Scientist: What surface does this 78-residue minibinder cover on its target, a DUF3077 domain-containing protein from Pseudomonas?

The target sequence is: MSHPKNSTSKALAQVAVTQPFEVVDHMKDEFLQVRHDVAVTDALELSSARLSEVLLFIRDHTDEESGLRNSGVHLIQEHLAGAKALLDSSVNGIIAAQRAGGAQ

The starting binder is: SSLVDQLALAVRLAAKAGSEEALEKIFKIIKLLFLLKLRTDPNFDPEEFREFFKEIYEETGDEEFAKRIDEVYDEEVS

Predicted structure:
Amino acid sequence: MSHPKNSTSKALAQVAVTQPFEVVDHMKDEFLQVRHDVAVTDALELSSARLSEVLLFIRDHTDEESGLRNSGVHLIQEHLAGAKALLDSSVNGIIAAQRAGGAQ
Amino acid sequence: SSLVDQLALAVRLAAKAGSEEALEKIFKIIKLLFLLKLRTDPNFDPEEFREFFKEIYEETGDEEFAKRIDEVYDEEVS
């Protein structure tokens, strides 16, 4: 019983966690969501990975004279929607961590 | 709100929370968005983007990230 209950408030101040956030695809469907309680830094890293994948995909297909096919456009749209939702859930998580820590 | 606006908000919030790790990961997202817009948006103004995010990082007192914005711009536009 020597350990104080500091882990809740200190952890939230140091490592904010995601809030649930719907991924809205180009069809306006909300089948997927960002789960709660993921470290914000992990969610931001995954958001970055999604954008990196889009850039590699565009680079690999920009050298082709045929351009992007519809399936390629849909892959880009889904990656960007996911990256945006990961960012938004992280923003909401940081706001929530600030409220849990009080108006310091 | 646009992806640009959300990234700006994320920088301010991460700085207020004192999370250097979050600031670094947000910077990487900003860099990737810059590269994406350079390649896909014919109306994109790269100098406006640079000035916007440089000012955001300067507001947080983080001169290192503000300097890195200029480095990305020089590397990719020049």
């Amino acid at each position: 019983m020597s350990h104080p209950k500091n882990s809740t408030s200190k952890a939230l101040a140091q490592v904010a966690v995601t809030q649930p956030f719907e991924v809205v695809d180009h069809m306006k469907d909300e089948f997927l969501q960002v789960r709660h309680d993921v470290a914000v830094t992990d969610a931001l890293e995954l958001s970055s990975a999604r954008l990196s994948e889009v850039l590699l995909f565009i680079r690999d297909h920009t050298d082709e004279e045929s351009g992007l096919r519809n399936s390629g456009v849909h892959l880009i749209q889904e990656h960007l929607a996911g990256a945006k939702a990961l960012l938004d859930s992280s923003v909401n998580g940081i706001i929530a961590a600030q409220r849990a820590g009080g108006a310091q | 709100s646009s992806l640009v606006d959300q990234l700006a908000l994320a920088v301010r919030l991460a700085a207020k929370a004192g999370s250097e790790e979050a600031l670094e990961k947000i910077f990487k997202i900003i860099k990737l968005l810059f590269l994406l817009k350079l390649r896909t948006d014919p109306n994109f103004d790269p100098e406006e983007f640079r000035e916007f995010f440089k000012e955001i990082y300067e507001e947080t007192g983080d001169e290192e990230f503000a300097k890195r914005i200029d480095e990305v711009y020089d590397e990719e536009v020049s």

Colleague: A largely helical one. Binder helix 1 lies along target Lys84, Leu87, Asp88, Val91, Ile94 and Ile95, while helix 2 covers the stretch from Thr41 to Leu55. Every structure and binding outcome here comes from computation, with nothing measured.

Scientist: Binder Leu7 in helix 1 touches target Leu87, and Leu35 in helix 2 touches target Leu55. Does p.Leu7Ile + p.Leu35Phe improve complementarity?

Colleague: No, predicted binding is about unchanged, so the start remains our working design. Both replacements stay hydrophobic and keep their partners, though binder Gln6 loses contact with target Leu87.

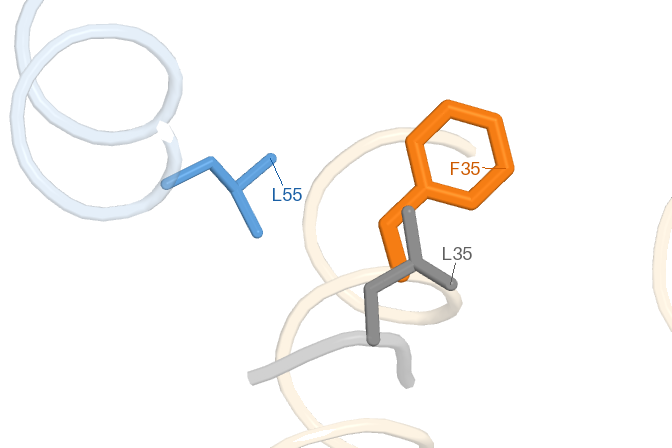
The p.Leu35Phe change beside target Leu55, with the old side chain gray, the new one orange and the target blue. Throughout, dashed lines are the polar contacts of just the one model drawn; the description keeps to bonds found in a majority of the models.

Scientist: Binder Ser19, in the loop between those helices, has no steady partner. Does p.Ser19Tyr + p.Leu35Ile improve affinity?

Colleague: Yes, predicted affinity improves greatly, and this becomes the working design. Tyr19 reaches target Ala16 and Thr41, while Ile35 keeps target Leu55. The large ring probably covers surface that serine cannot reach, though neither change is tested alone.

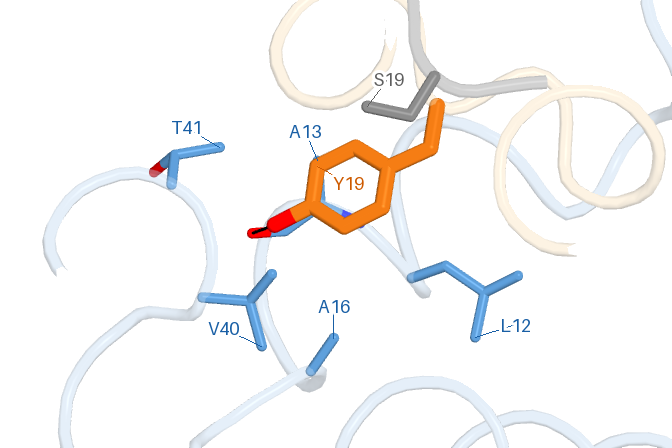
The p.Ser19Tyr change with target Ala13, Ala16, Val40 and Thr41.

Scientist: Binder Arg39 in helix 2 also lacks a steady contact. With p.Arg39Leu, does the binder hold on any differently?

Colleague: Yes, it is predicted to hold on better, and the change carries forward. Leu39 rests against target Arg59. Removing a positive charge near another arginine plausibly helps, as may the nonpolar contact.

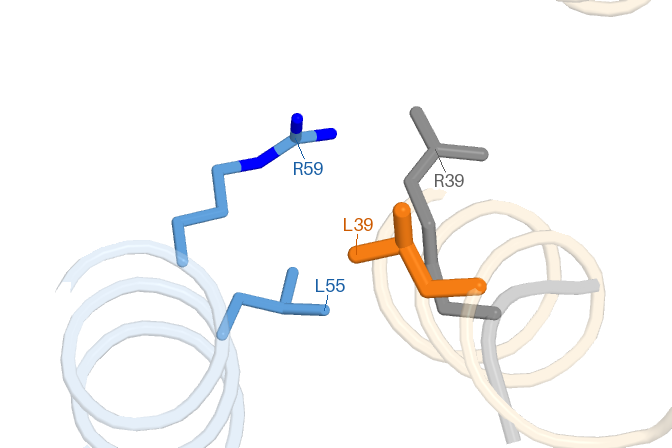
The p.Arg39Leu change with target Leu55 and Arg59.

Scientist: Binder Leu13 in helix 1 touches target Ile95. Binder Tyr19 now meets target Ala13, Gln14, Val40 and Thr41, hydrogen-bonding to the Ala13 backbone. Does p.Leu13Ile + p.Tyr19Leu compromise recognition?

Colleague: Yes, modelled recognition suffers badly, so neither is kept. Ile13 touches target Val91, Ile94 and Ile95, and Leu19 touches target Ala13, Gln14 and Ile94. Losing tyrosine's hydrogen bond and reach may outweigh that packing.

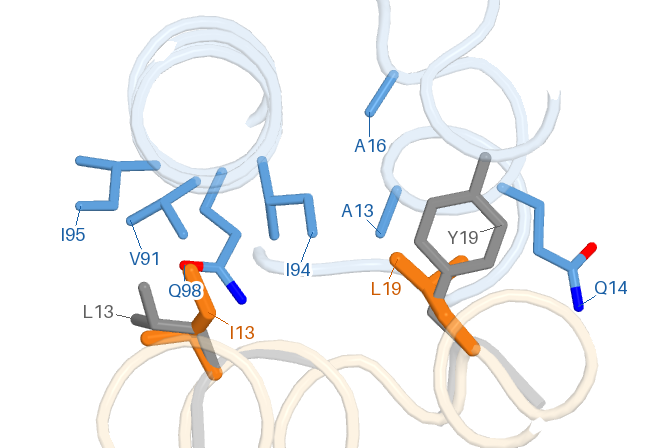
The p.Leu13Ile + p.Tyr19Leu changes with target Ala13, Gln14, Val91, Ile94 and Ile95.

Scientist: Binder Gln6 in helix 1 touches target Leu87 and hydrogen-bonds to Asp88. Binder Lys16 and Glu20, flanking the loop, have no steady partners. Does p.Gln6Tyr + p.Lys16Ser + p.Glu20Trp improve the fit?

Colleague: No, predicted binding worsens sharply, and the mutant is dropped. Tyr6 meets target Val91, Ser16 grazes target Gln98, and Trp20 finds no partner. The Asp88 bond disappears, and binder Ser1 and Leu3 let go of target Lys84, suggesting that the start of helix 1 loosens.

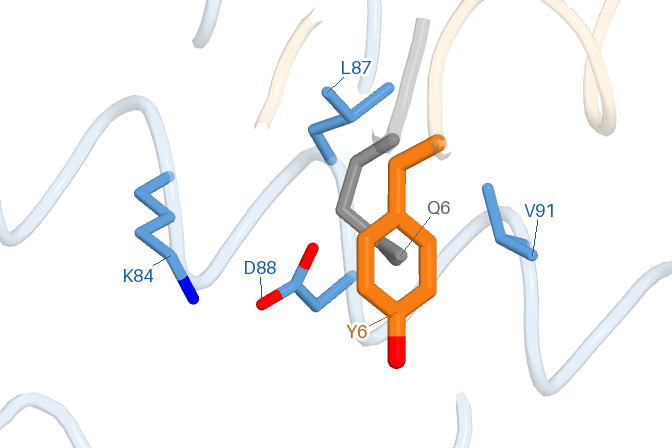
The p.Gln6Tyr change with target Lys84, Leu87, Asp88 and Val91.

Scientist: In binder helix 1, Leu3 touches target Lys84, Leu13 touches target Ile95, and Ala17 brushes target Ser9, Lys10, Ala13 and Gln98. Does p.Leu3Phe + p.Leu13His + p.Ala17Asn raise affinity?

Colleague: Yes, predicted affinity improves, and all three join the working design. Phe3 nestles among target Leu51, Ala83, Lys84 and Leu87. His13 keeps target Ile95 and hydrogen-bonds to target Gln98, which Asn17 also touches. Both the ring bridging two target helices and the new polar bond could contribute.

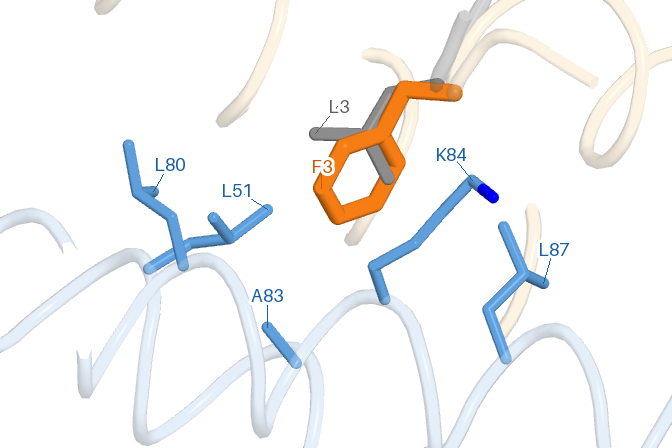
The p.Leu3Phe change with target Leu51, Leu80, Ala83, Lys84 and Leu87.

Scientist: Binder Gln6 still bonds to target Asp88, and Glu21 in helix 2 touches target Thr41. Does p.Gln6Tyr + p.Glu21Ser alter the hold?

Colleague: Yes, the predicted hold is far weaker, so the working design stands. Tyr6 lies against target Leu87, Asp88 and Val91 without the hydrogen bond, and Ser21 hardly reaches target Thr41. Either loss could matter.

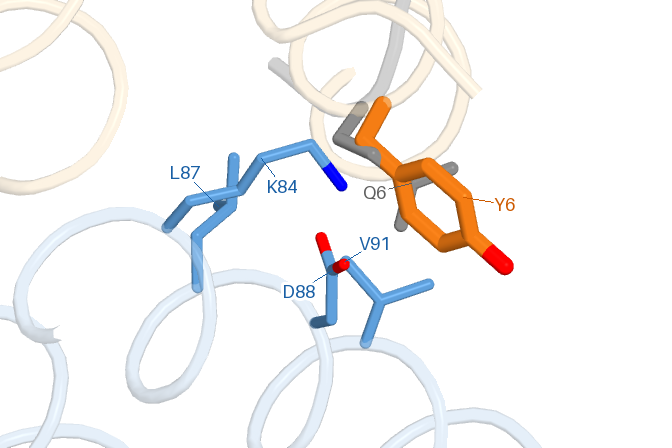
The p.Gln6Tyr change beside target Lys84, Leu87, Asp88 and Val91.

Scientist: Binder Lys16 only grazes target Gln98. Does p.Lys16Thr compromise recognition?

Colleague: No, computed recognition is essentially unaffected, and lysine stays. Thr16 makes the same glancing contact, so this position probably contributes little.

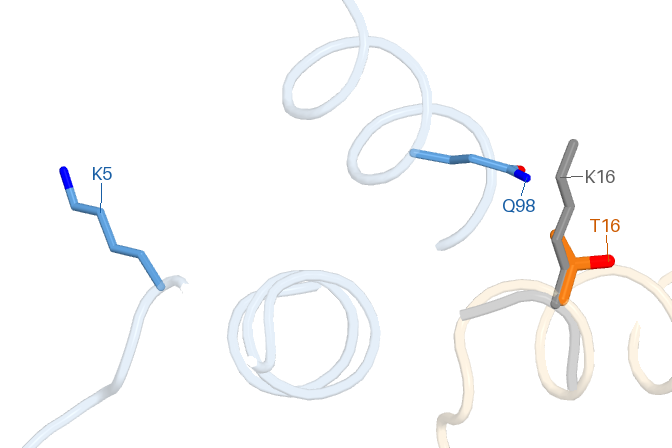
The p.Lys16Thr change with target Lys5 and Gln98.

Scientist: Binder Ala10 in helix 1 brushes target Leu87 and Val91, binder Asn17 touches target Gln98, and Thr40 in helix 2 skims target Ile58. Does p.Ala10Tyr + p.Asn17Leu + p.Thr40Gly improve complementarity?

Colleague: No, predicted binding is much worse, and none is kept. Tyr10 meets target Leu87 and Val91 and hydrogen-bonds to Asp88. Binder Leu17 keeps its partner, while Gly40 has none. The binder shifts, however, with Ser1 losing target Lys84 and Phe3 losing target Leu51 and Ala83. Tyrosine may act as a wedge, and glycine may weaken the helix.

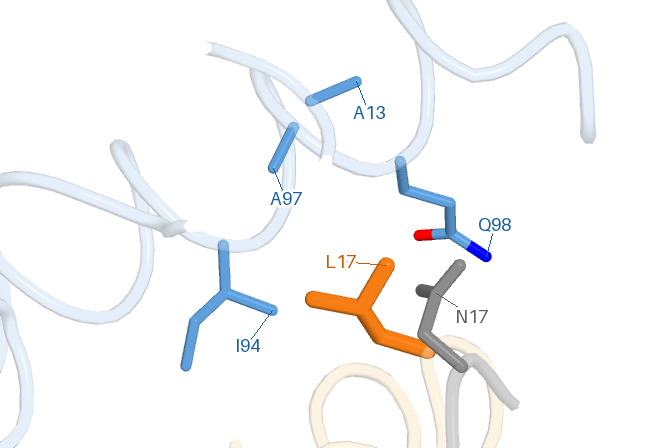
The p.Asn17Leu change with target Ala13, Ile94, Ala97 and Gln98.

Scientist: Binder Leu7 touches target Leu87, and nearby Leu9 grazes target Val91. In helix 2, Lys28 forms a salt bridge with target Glu45 and touches Ser48. Does p.Leu7Phe + p.Leu9Ile + p.Lys28Leu improve affinity?

Colleague: No, predicted affinity drops steeply, and the mutant is set aside. It cannot be placed reliably on the target, so no new contacts explain this. Crowding at position 7 and the missing positive charge are possibilities.

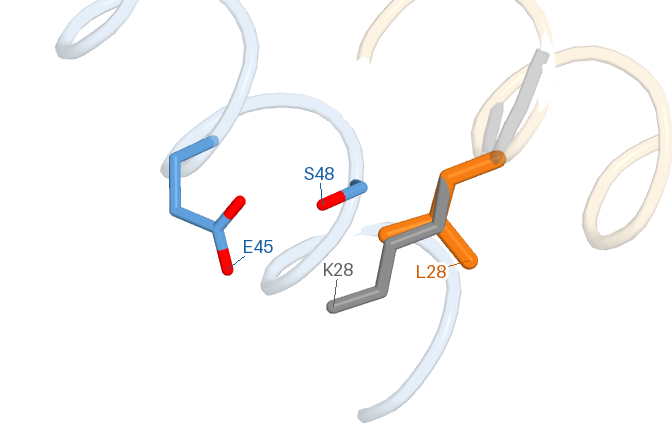
The p.Lys28Leu change, overlaid on the working design's pose, with target Glu45 and Ser48.

Scientist: The binder's terminal Ser1 makes a backbone hydrogen bond with target Lys84. In helix 2, Lys25 lies across target Thr41 and Leu44 and pairs with Glu45, while binder Leu36 touches target Leu55. Does p.Ser1Phe + p.Lys25Trp + p.Leu36Val hold on differently?

Colleague: Yes, it is expected to lose much of its hold and is not kept. Its placement is too uncertain to read contacts from. Tryptophan cannot form lysine's salt bridge, but any of the three could be responsible.

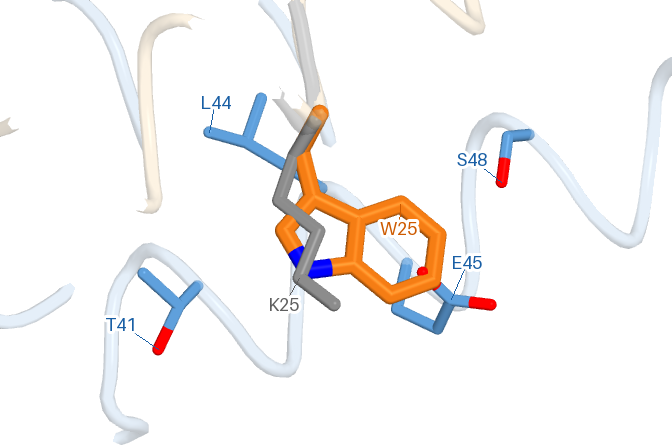
The p.Lys25Trp change, overlaid on the working design's pose, with target Thr41, Leu44, Glu45 and Ser48.

Scientist: Binder Phe3 sits between target Leu51, Ala83, Lys84 and Leu87, and binder Lys25 pairs with target Glu45. Does p.Phe3Met + p.Lys25Val compromise recognition?

Colleague: Yes, predicted recognition is severely compromised, so both are dropped. Met3 keeps only target Ala83 and Lys84, and Val25 touches target Leu44 and Glu45 without a salt bridge. Binder Tyr19 also loses its bond to target Ala13 and its contact with Thr41. Several anchors seem to weaken together.

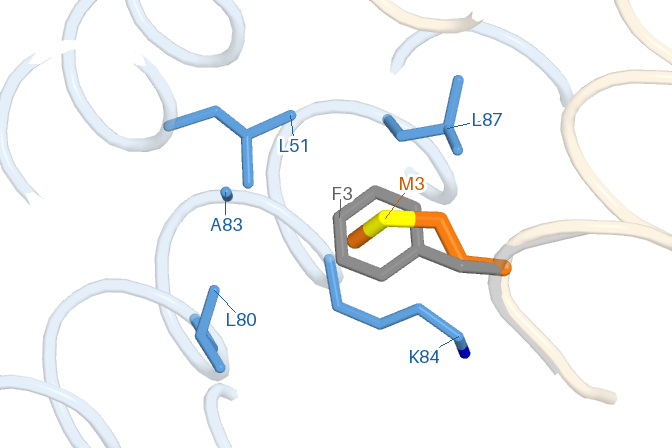
The p.Phe3Met change with target Leu51, Leu80, Ala83, Lys84 and Leu87.

Scientist: Binder Ala10 lightly touches target Leu87 and Val91, and binder Glu21 rests on target Thr41. Does p.Ala10Arg + p.Glu21Asp improve the fit?

Colleague: No, computed binding worsens greatly, and the working design stands. No trustworthy arrangement emerges, so reasons are tentative: arginine may be too bulky here, or aspartate too short.

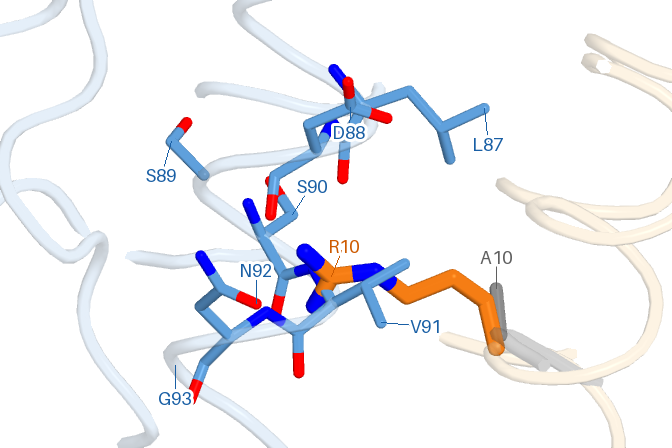
The p.Ala10Arg change, overlaid on the working design's pose, with target Leu87 through Gly93.

Scientist: Binder Gln6 bonds to target Asp88, Lys16 skims target Gln98, and Ile35 touches target Leu55. Does p.Gln6Ser + p.Lys16Ile + p.Ile35Lys raise affinity?

Colleague: No, predicted affinity is about steady, and none is adopted. Ser6 hydrogen-bonds to target Lys84 and Asp88 and touches Leu87, apparently doing glutamine's job. Binder Ile16 and Lys35 keep the old partners. Elsewhere, Leu39 gains target Ile58, and Lys25 loses its packing against target Glu45.

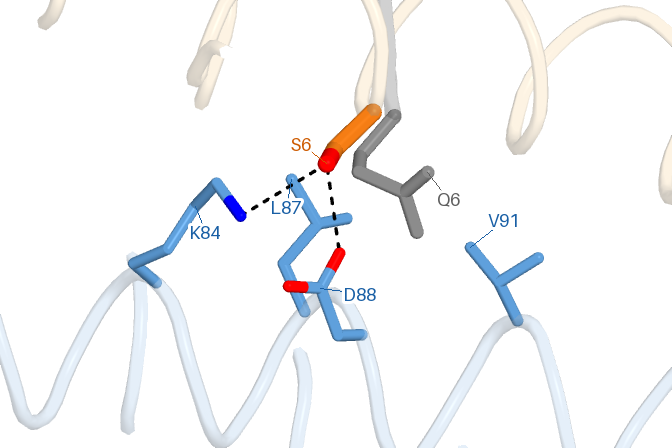
The p.Gln6Ser change with target Lys84, Leu87, Asp88 and Val91.

Scientist: Binder Asn17 rests against target Gln98. Does reverting it with p.Asn17Ala alter the hold?

Colleague: Not really; the modelled hold is much as before, and asparagine stays. Ala17 only brushes target Lys10, Ala13 and Gln98. This suggests that the earlier triple mutant owes its gain mainly to binder Phe3, His13 or both.

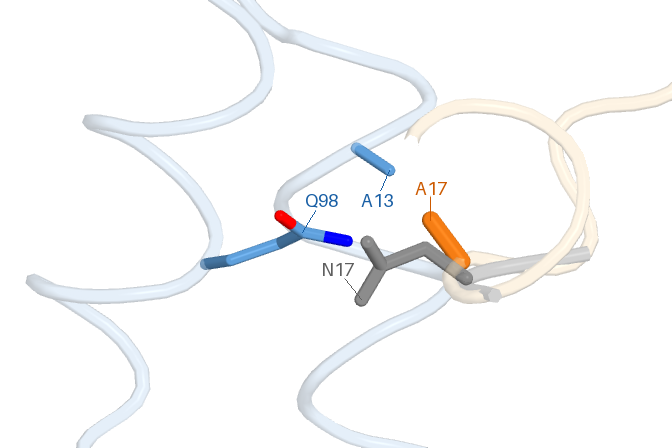
The p.Asn17Ala change with target Ala13 and Gln98.

Scientist: Binder Phe3 bridges target Leu51 and Leu87, while Gly18 in the binder's loop has no steady contact. Does p.Phe3Asp + p.Gly18Ala compromise recognition?

Colleague: Yes, predicted recognition is far poorer, and neither is kept. The binder sits differently, and neither new residue has a steady partner. A carboxylate probably suits that largely hydrophobic patch poorly, though alanine might also strain the loop.

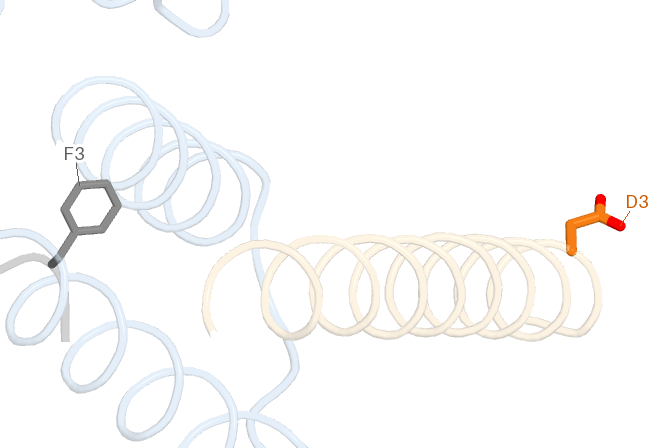
The p.Phe3Asp change, with the working design overlaid on the mutant's pose.

Scientist: Which design ranks highest overall?

Colleague: The one carrying p.Leu3Phe + p.Leu13His + p.Ala17Asn + p.Ser19Tyr + p.Leu35Ile + p.Arg39Leu. It is predicted to bind far better than the start, with a confidently modelled interface.

Its sequence is: SSFVDQLALAVRHAAKNGYEEALEKIFKIIKLLFILKLLTDPNFDPEEFREFFKEIYEETGDEEFAKRIDEVYDEEVS

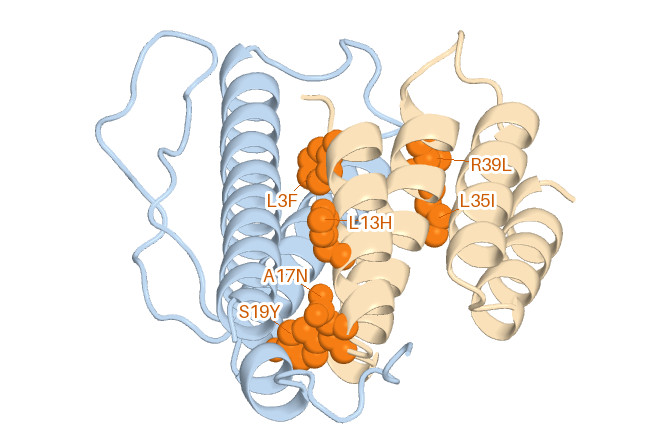
The final complex, target pale blue and binder pale orange, with side chains that differ from the start as orange spheres.

Scientist: What does this target want from a binder?

Colleague: The predictions favor two aromatic anchors: Phe3 between target Leu51 and Leu87, and Tyr19 hydrogen-bonded to the target backbone at Ala13 and Gln14. They also favor glutamine or serine at binder position 6 for target Asp88, His13 beside target Gln98, and Lys25 and Lys28 facing target Glu45. Binder Ile26, Ile29, Leu32 and Leu36 supply a hydrophobic face along target Leu44 to Leu55. Leucine is preferred to arginine at binder position 39, although its contact with target Arg59 does not persist in the final model. Binder positions 16, 17 and 35 appear tolerant.

The predictions disfavor bulk at binder position 10, tyrosine at 6, replacing either aromatic anchor, and removing the lysines that face target Glu45. Each of those cautions rests on mutants with several changes, so individual blame remains an inference.